Researcher: The target is a Nocardioides RNA polymerase sigma-70 factor of the Sigma-E family: MRSKRRDAEFSAWAADVQAQLLRKAYLLSGDQESARDLVQQVLLSTYLAWTRVDHPTAYARTSMLRAFFKMAKVSQRELPAETIPERIEQSHPTDERLTLLNVLAALPPRMRATVMLRFWDDLSVADTAAVLGCSEGTVKSATSRALAQLRRCLGEDFDVDLPLTTALGGTR

The starting antibody Fv, numbered sequentially along each chain, is: VH: QVQLQESGPGLVKPSETLSLTCSISGVSIDDLRWSWIRQSPGKGLEWIGYIYYAGYTKYNPSLKSRLTISVDTSKNQFSLKITSVTAADTAVYYCASFRISTTLSLEYWGQGTPVTVSS VL: EIVLTQSPATLSVSPGGRASLSCRASQSIDDRLSWYQQKPGQAPRLVIYGASNRATDISPRFSGSRSGTDFNLTISRMQSGDFAVYFCQQYGNNVFTFGQGTKLEIK

Modeller: All structures and binding effects here are inferred by computation, not observed.

Researcher: VH Y53 in CDR-H2 rests on target T143, while VL V95 in CDR-L3 has no steady contact. How does VH Y53F + VL V95P affect affinity?

Modeller: Predicted affinity falls, and no reliable pose emerges. Losing the hydroxyl or constraining the loop with proline could be responsible.

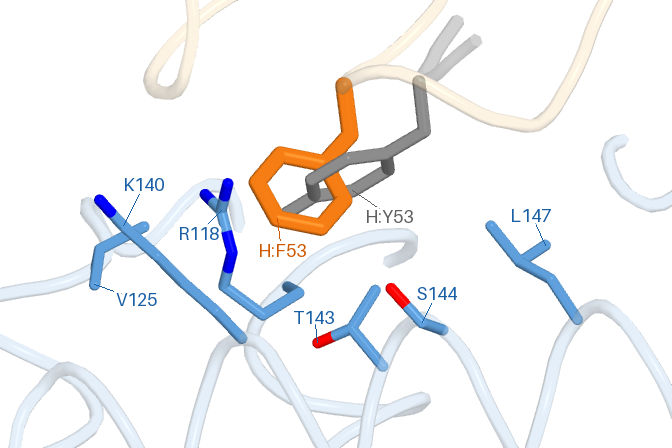
VH Y53F near target R118, K140 and T143, with the old side chain gray, the new orange and the target blue. Each close-up shows one of several predicted models, with close polar atoms joined by dashes; a bond that most other predictions lack is treated as absent in the text.

Researcher: VH K58 hydrogen-bonds to the backbone of target D157, and VL N93 grazes target L162. What happens with VH K58Y + VL N93Y?

Modeller: Binding probably deteriorates sharply, with no dependable pose. A positive lysine plausibly suits this acidic target loop better than tyrosine.

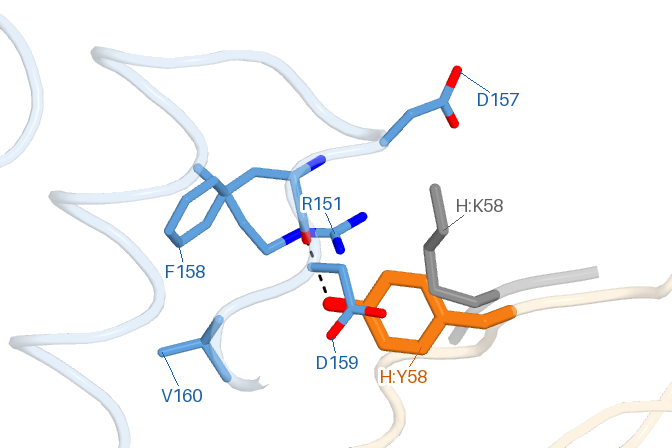
VH K58Y near target D157, F158 and D159.

Researcher: VL Y91 in CDR-L3 also only brushes target L162. How does VL Y91E + VL N93L rank?

Modeller: Below the current lead in predicted binding. Its placement is uncertain, but the glutamate may be repelled by the target's nearby aspartates.

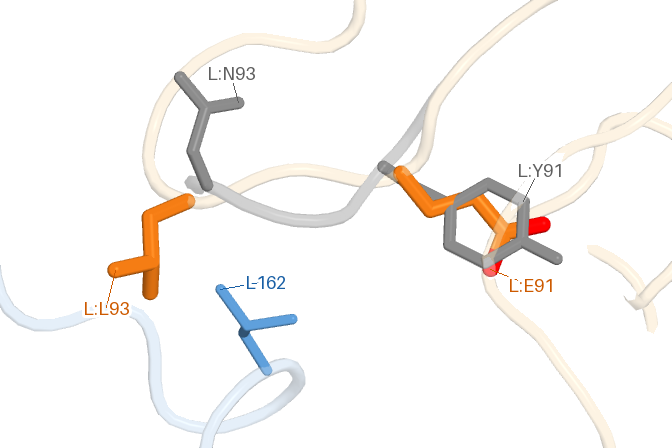
VL Y91E + VL N93L beside target L162, laid onto the earlier pose.

Researcher: In CDR-H1, VH D30 pairs with target K140 and hydrogen-bonds through its backbone to R118. VH R33 lies against target F119 and pairs with D161. Does VH D30I + VH R33H weaken or strengthen the grip?

Modeller: It is predicted to weaken it greatly. No trustworthy pose results, plausibly because two salt bridges lose their charged partners.

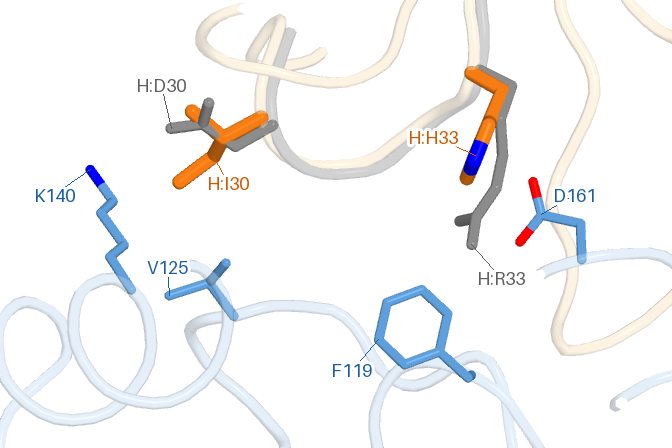
VH D30I + VH R33H near target F119, K140 and D161, laid onto the earlier pose.

Researcher: VH Y52 hydrogen-bonds to target R118 and packs against F119 and L147, next to VH Y53 on target T143. Is VH Y52R + VH Y53F a downgrade?

Modeller: Yes, a large predicted downgrade, without a settled pose. Arginine would replace a ring and bring positive charge toward target R118, a likely mismatch.

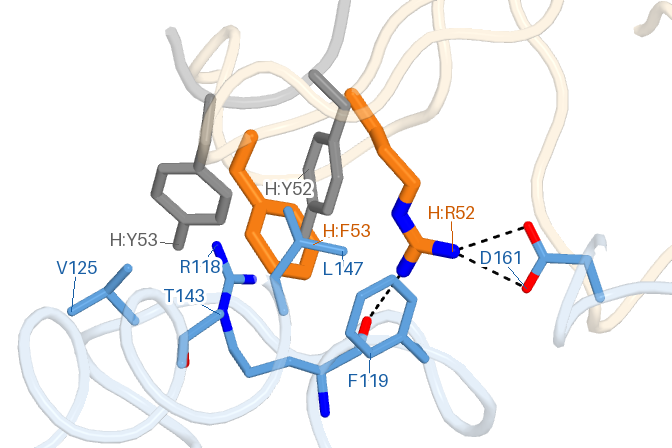
VH Y52R + VH Y53F near target R118, F119 and T143.

Researcher: VH D30 and VL D31 form salt bridges with target K140 and R172, respectively. Does VH D30G + VL D31E gain or lose affinity?

Modeller: It loses much of its predicted affinity and cannot be placed reliably. Glutamate keeps its charge whereas glycine does not, so I suspect the lost bridge to target K140.

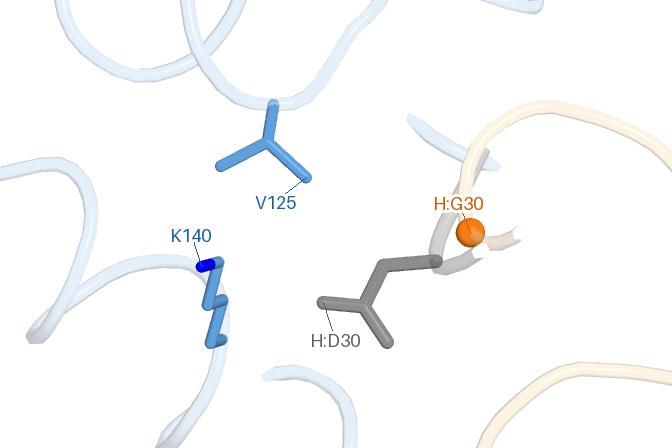
VH D30G near target V125 and K140.

Researcher: VH Y53 contacts target T143, and framework VL Y49 skims target T171. What does VH Y53R + VL Y49G do to affinity?

Modeller: Predicted affinity falls steeply, leaving the pose unresolved. Arginine may suit the basic surroundings poorly, and glycine may remove support for the binder's loops.

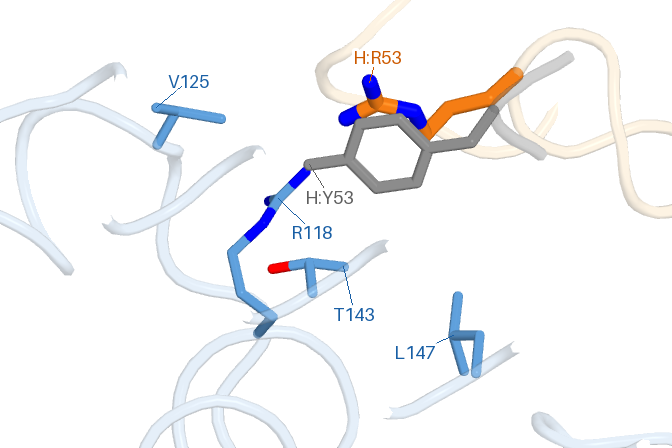
VH Y53R near target R118, T143 and L147.

Researcher: VH G55 has no steady contact. VL R32 in CDR-L1 leans on target L162 and T166, hydrogen-bonding to the latter. What happens with VH G55D + VL R32S?

Modeller: Binding probably deteriorates, and no clear pose appears. Serine may be too short for those contacts, or CDR-H2 may need glycine's flexibility.

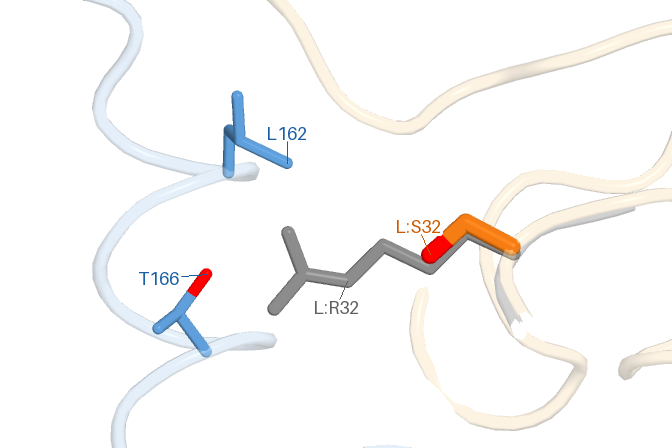
VL R32S near target L162 and T166, laid onto the earlier pose.

Researcher: VL Y91 and VL N93 both lie at the fringe of target L162. Where does VL Y91R + VL N93G rank?

Modeller: Above the current lead in predicted binding, so both changes carry forward. VL R91 forms a salt bridge with target D159, while VL G93 still only grazes L162. Charge complementarity would fit the earlier loss with glutamate, though neither change appears alone.

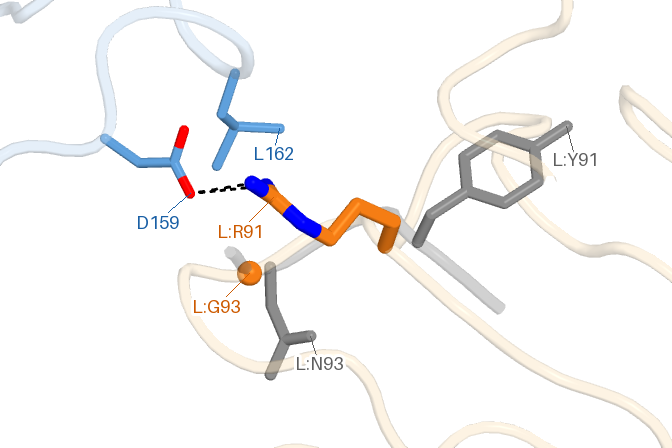
VL Y91R + VL N93G near target D159 and L162.

Researcher: VH Y52 touches target R118, F119 and L147, while VH S105 in CDR-H3 has no steady partner. Does VH Y52H + VH S105L tighten or loosen the grip?

Modeller: It is expected to loosen it considerably, with no credible pose. The smaller ring may pack less well here, but the leucine's share is unknown.

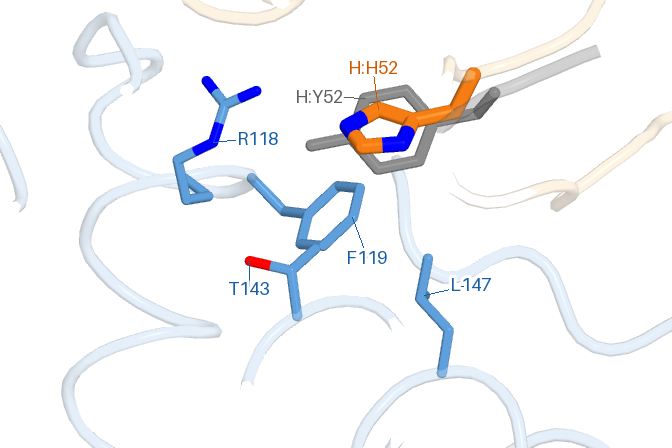
VH Y52H near target R118, F119 and L147.

Researcher: Neither VH S105 nor VL F96 in CDR-L3 steadily contacts the target. Is VH S105L + VL F96Y a downgrade?

Modeller: No, a predicted upgrade, and it becomes the current lead. The new hydroxyl of VL Y96 hydrogen-bonds to target D161, a plausible source of the gain, while VH L105 still has no partner. The pose also shifts: VH R33 and VH Y52 gain hydrogen bonds to the backbone of target F119 and R118, respectively, while VH Y56 leaves target R151 and VH Y50 loses a bond to target D159.

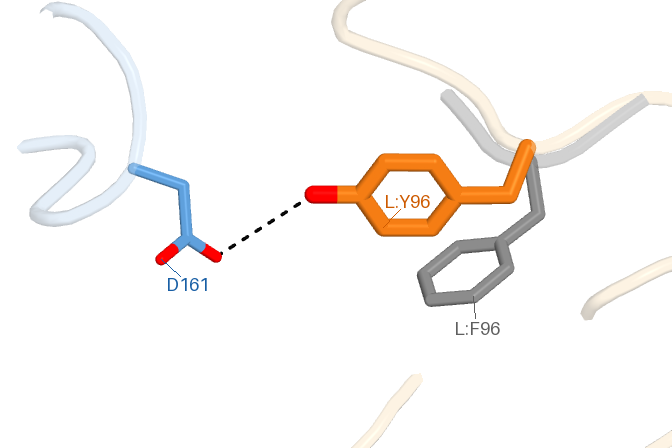
VL F96Y beside target D161, with the old binder laid onto the new pose.

Researcher: VH T103 in CDR-H3 lightly touches target T57 and R61, and VL D31 now brushes target Q20. Does VH T103W + VL D31V gain or lose affinity?

Modeller: It loses heavily in the prediction, and its position is unclear. Those light contacts explain little, though tryptophan might crowd the target's helices.

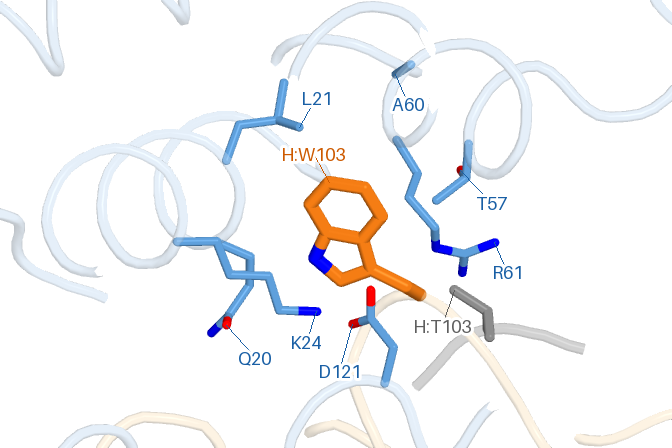
VH T103W near target Q20, T57 and R61.

Researcher: VH Y56 packs against target L147, F158 and V160, hydrogen-bonding to the backbone of the last two. VL S28 skims target T166. How does affinity respond to VH Y56E + VL S28T?

Modeller: Predicted affinity falls sharply, with no reliable pose. Putting a carboxylate on a hydrophobic patch beside an acidic loop seems costlier than adding threonine's methyl.

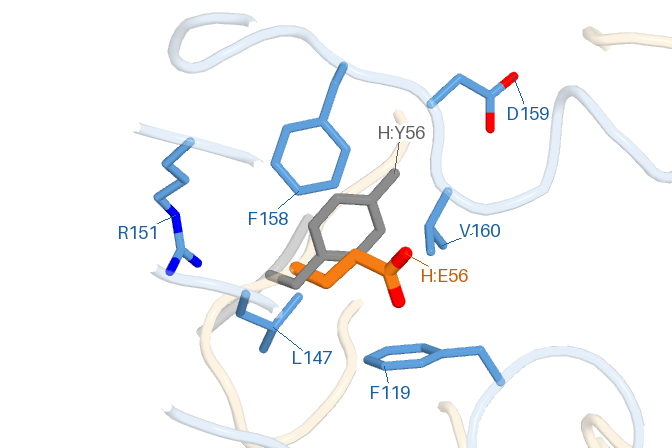
VH Y56E near target L147, F158 and V160, laid onto the earlier pose.

Researcher: VH Y52 now hydrogen-bonds to target R118, including its backbone, and packs against R118 and F119. VL N94 grazes target D159 and T165. What happens with VH Y52H + VL N94R?

Modeller: Binding probably improves, and this mutant becomes the current lead. VH H52 keeps a hydrogen bond to target R118 and contact with F119. VL R94 forms a salt bridge with target E96 and rests on L168, which may drive the gain. Histidine's earlier showing evidently depends on context: this mutant also has VH L105, but adds VL Y96 and VL R94.

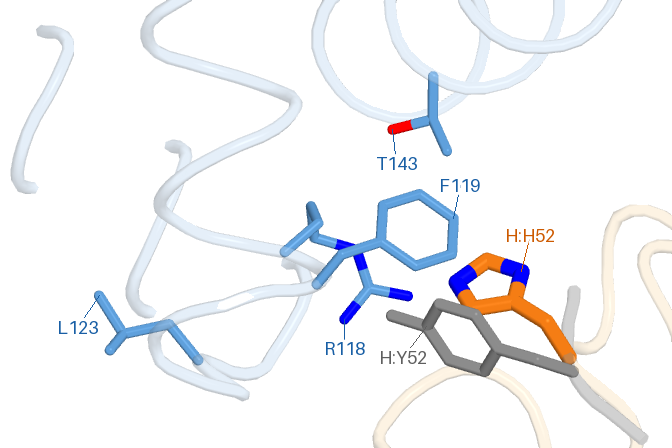
VH Y52H near target R118 and F119.

Researcher: VH Y53 now lies against target K140, and VL I29 brushes target T166. How does VH Y53R + VL I29V rank?

Modeller: Far below the current lead in predicted binding. Neither new residue holds a steady contact, and the pose moves. VH G55 gains a hydrogen bond to target R151, but VH D30 loses target R118 and K140, and VH D31 loses target S124. The tyrosine ring may help seat CDR-H1.

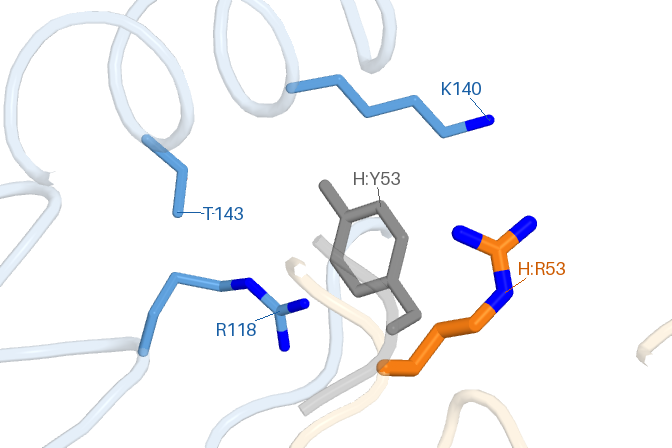
VH Y53R near target R118, K140 and T143.

Researcher: VL R32 touches target L164 but sits close to the like-charged target R23, and VH Y53 still rests on target K140. Does VH Y53L + VL R32E weaken or strengthen the grip?

Modeller: It is predicted to weaken it. VL E32 forms a salt bridge with target R23, but VH L53 finds no steady contact. The pose shifts, and despite new CDR-H2 contacts with target R118, F119 and R151, the same CDR-H1 contacts disappear. That repetition points toward losing VH Y53, without isolating it.

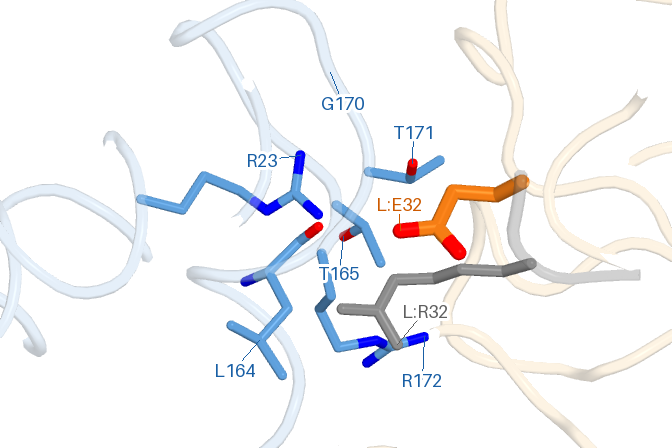
VL R32E near target R23 and L164.

Researcher: Which design is best overall?

Modeller: The one carrying VH Y52H + VH S105L + VL Y91R + VL N93G + VL N94R + VL F96Y. Its predicted binding is far better than the start's, with moderate confidence in the interface: VH: QVQLQESGPGLVKPSETLSLTCSISGVSIDDLRWSWIRQSPGKGLEWIGYIHYAGYTKYNPSLKSRLTISVDTSKNQFSLKITSVTAADTAVYYCASFRISTTLLLEYWGQGTPVTVSS VL: EIVLTQSPATLSVSPGGRASLSCRASQSIDDRLSWYQQKPGQAPRLVIYGASNRATDISPRFSGSRSGTDFNLTISRMQSGDFAVYFCQQRGGRVYTFGQGTKLEIK

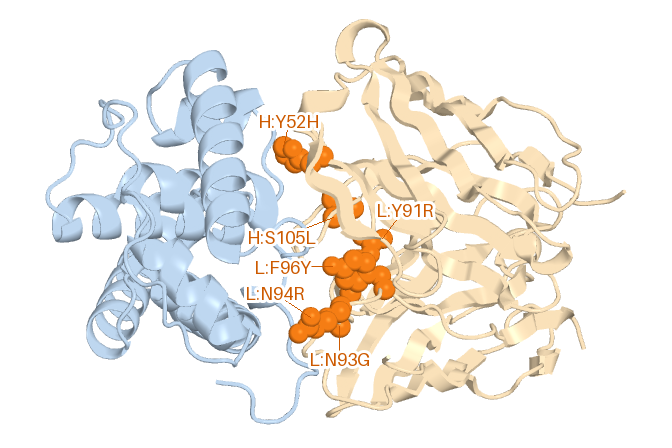
The final complex, with the target pale blue, the binder pale orange and changed side chains as orange spheres.

Researcher: What does this target want from a binder?

Modeller: The predictions favor matched charges around a core of rings. Acidic VH D30 meets target K140, while basic VH R33, VH K58 and VL R94 meet target D122 and D161, D159, and E96, respectively. Arginine also appears preferable to glutamate at VL 91.

VH Y53 rests on target K140, VH Y56 covers target L147, F158 and V160, and VH 52 takes a hydrogen-bonding ring, tyrosine or histidine depending on context, against target R118 and F119. The hydroxyls of VH Y50 and VL Y96 serve target D161, while VH residues 99 to 101 hold target D122, largely through backbone bonds.

The predictions discourage removing the CDR-H1 charges, replacing VH Y53, putting acid at VH 56 or adding bulk at VH 103. Because every mutant pairs two changes, these single-position preferences remain inferences.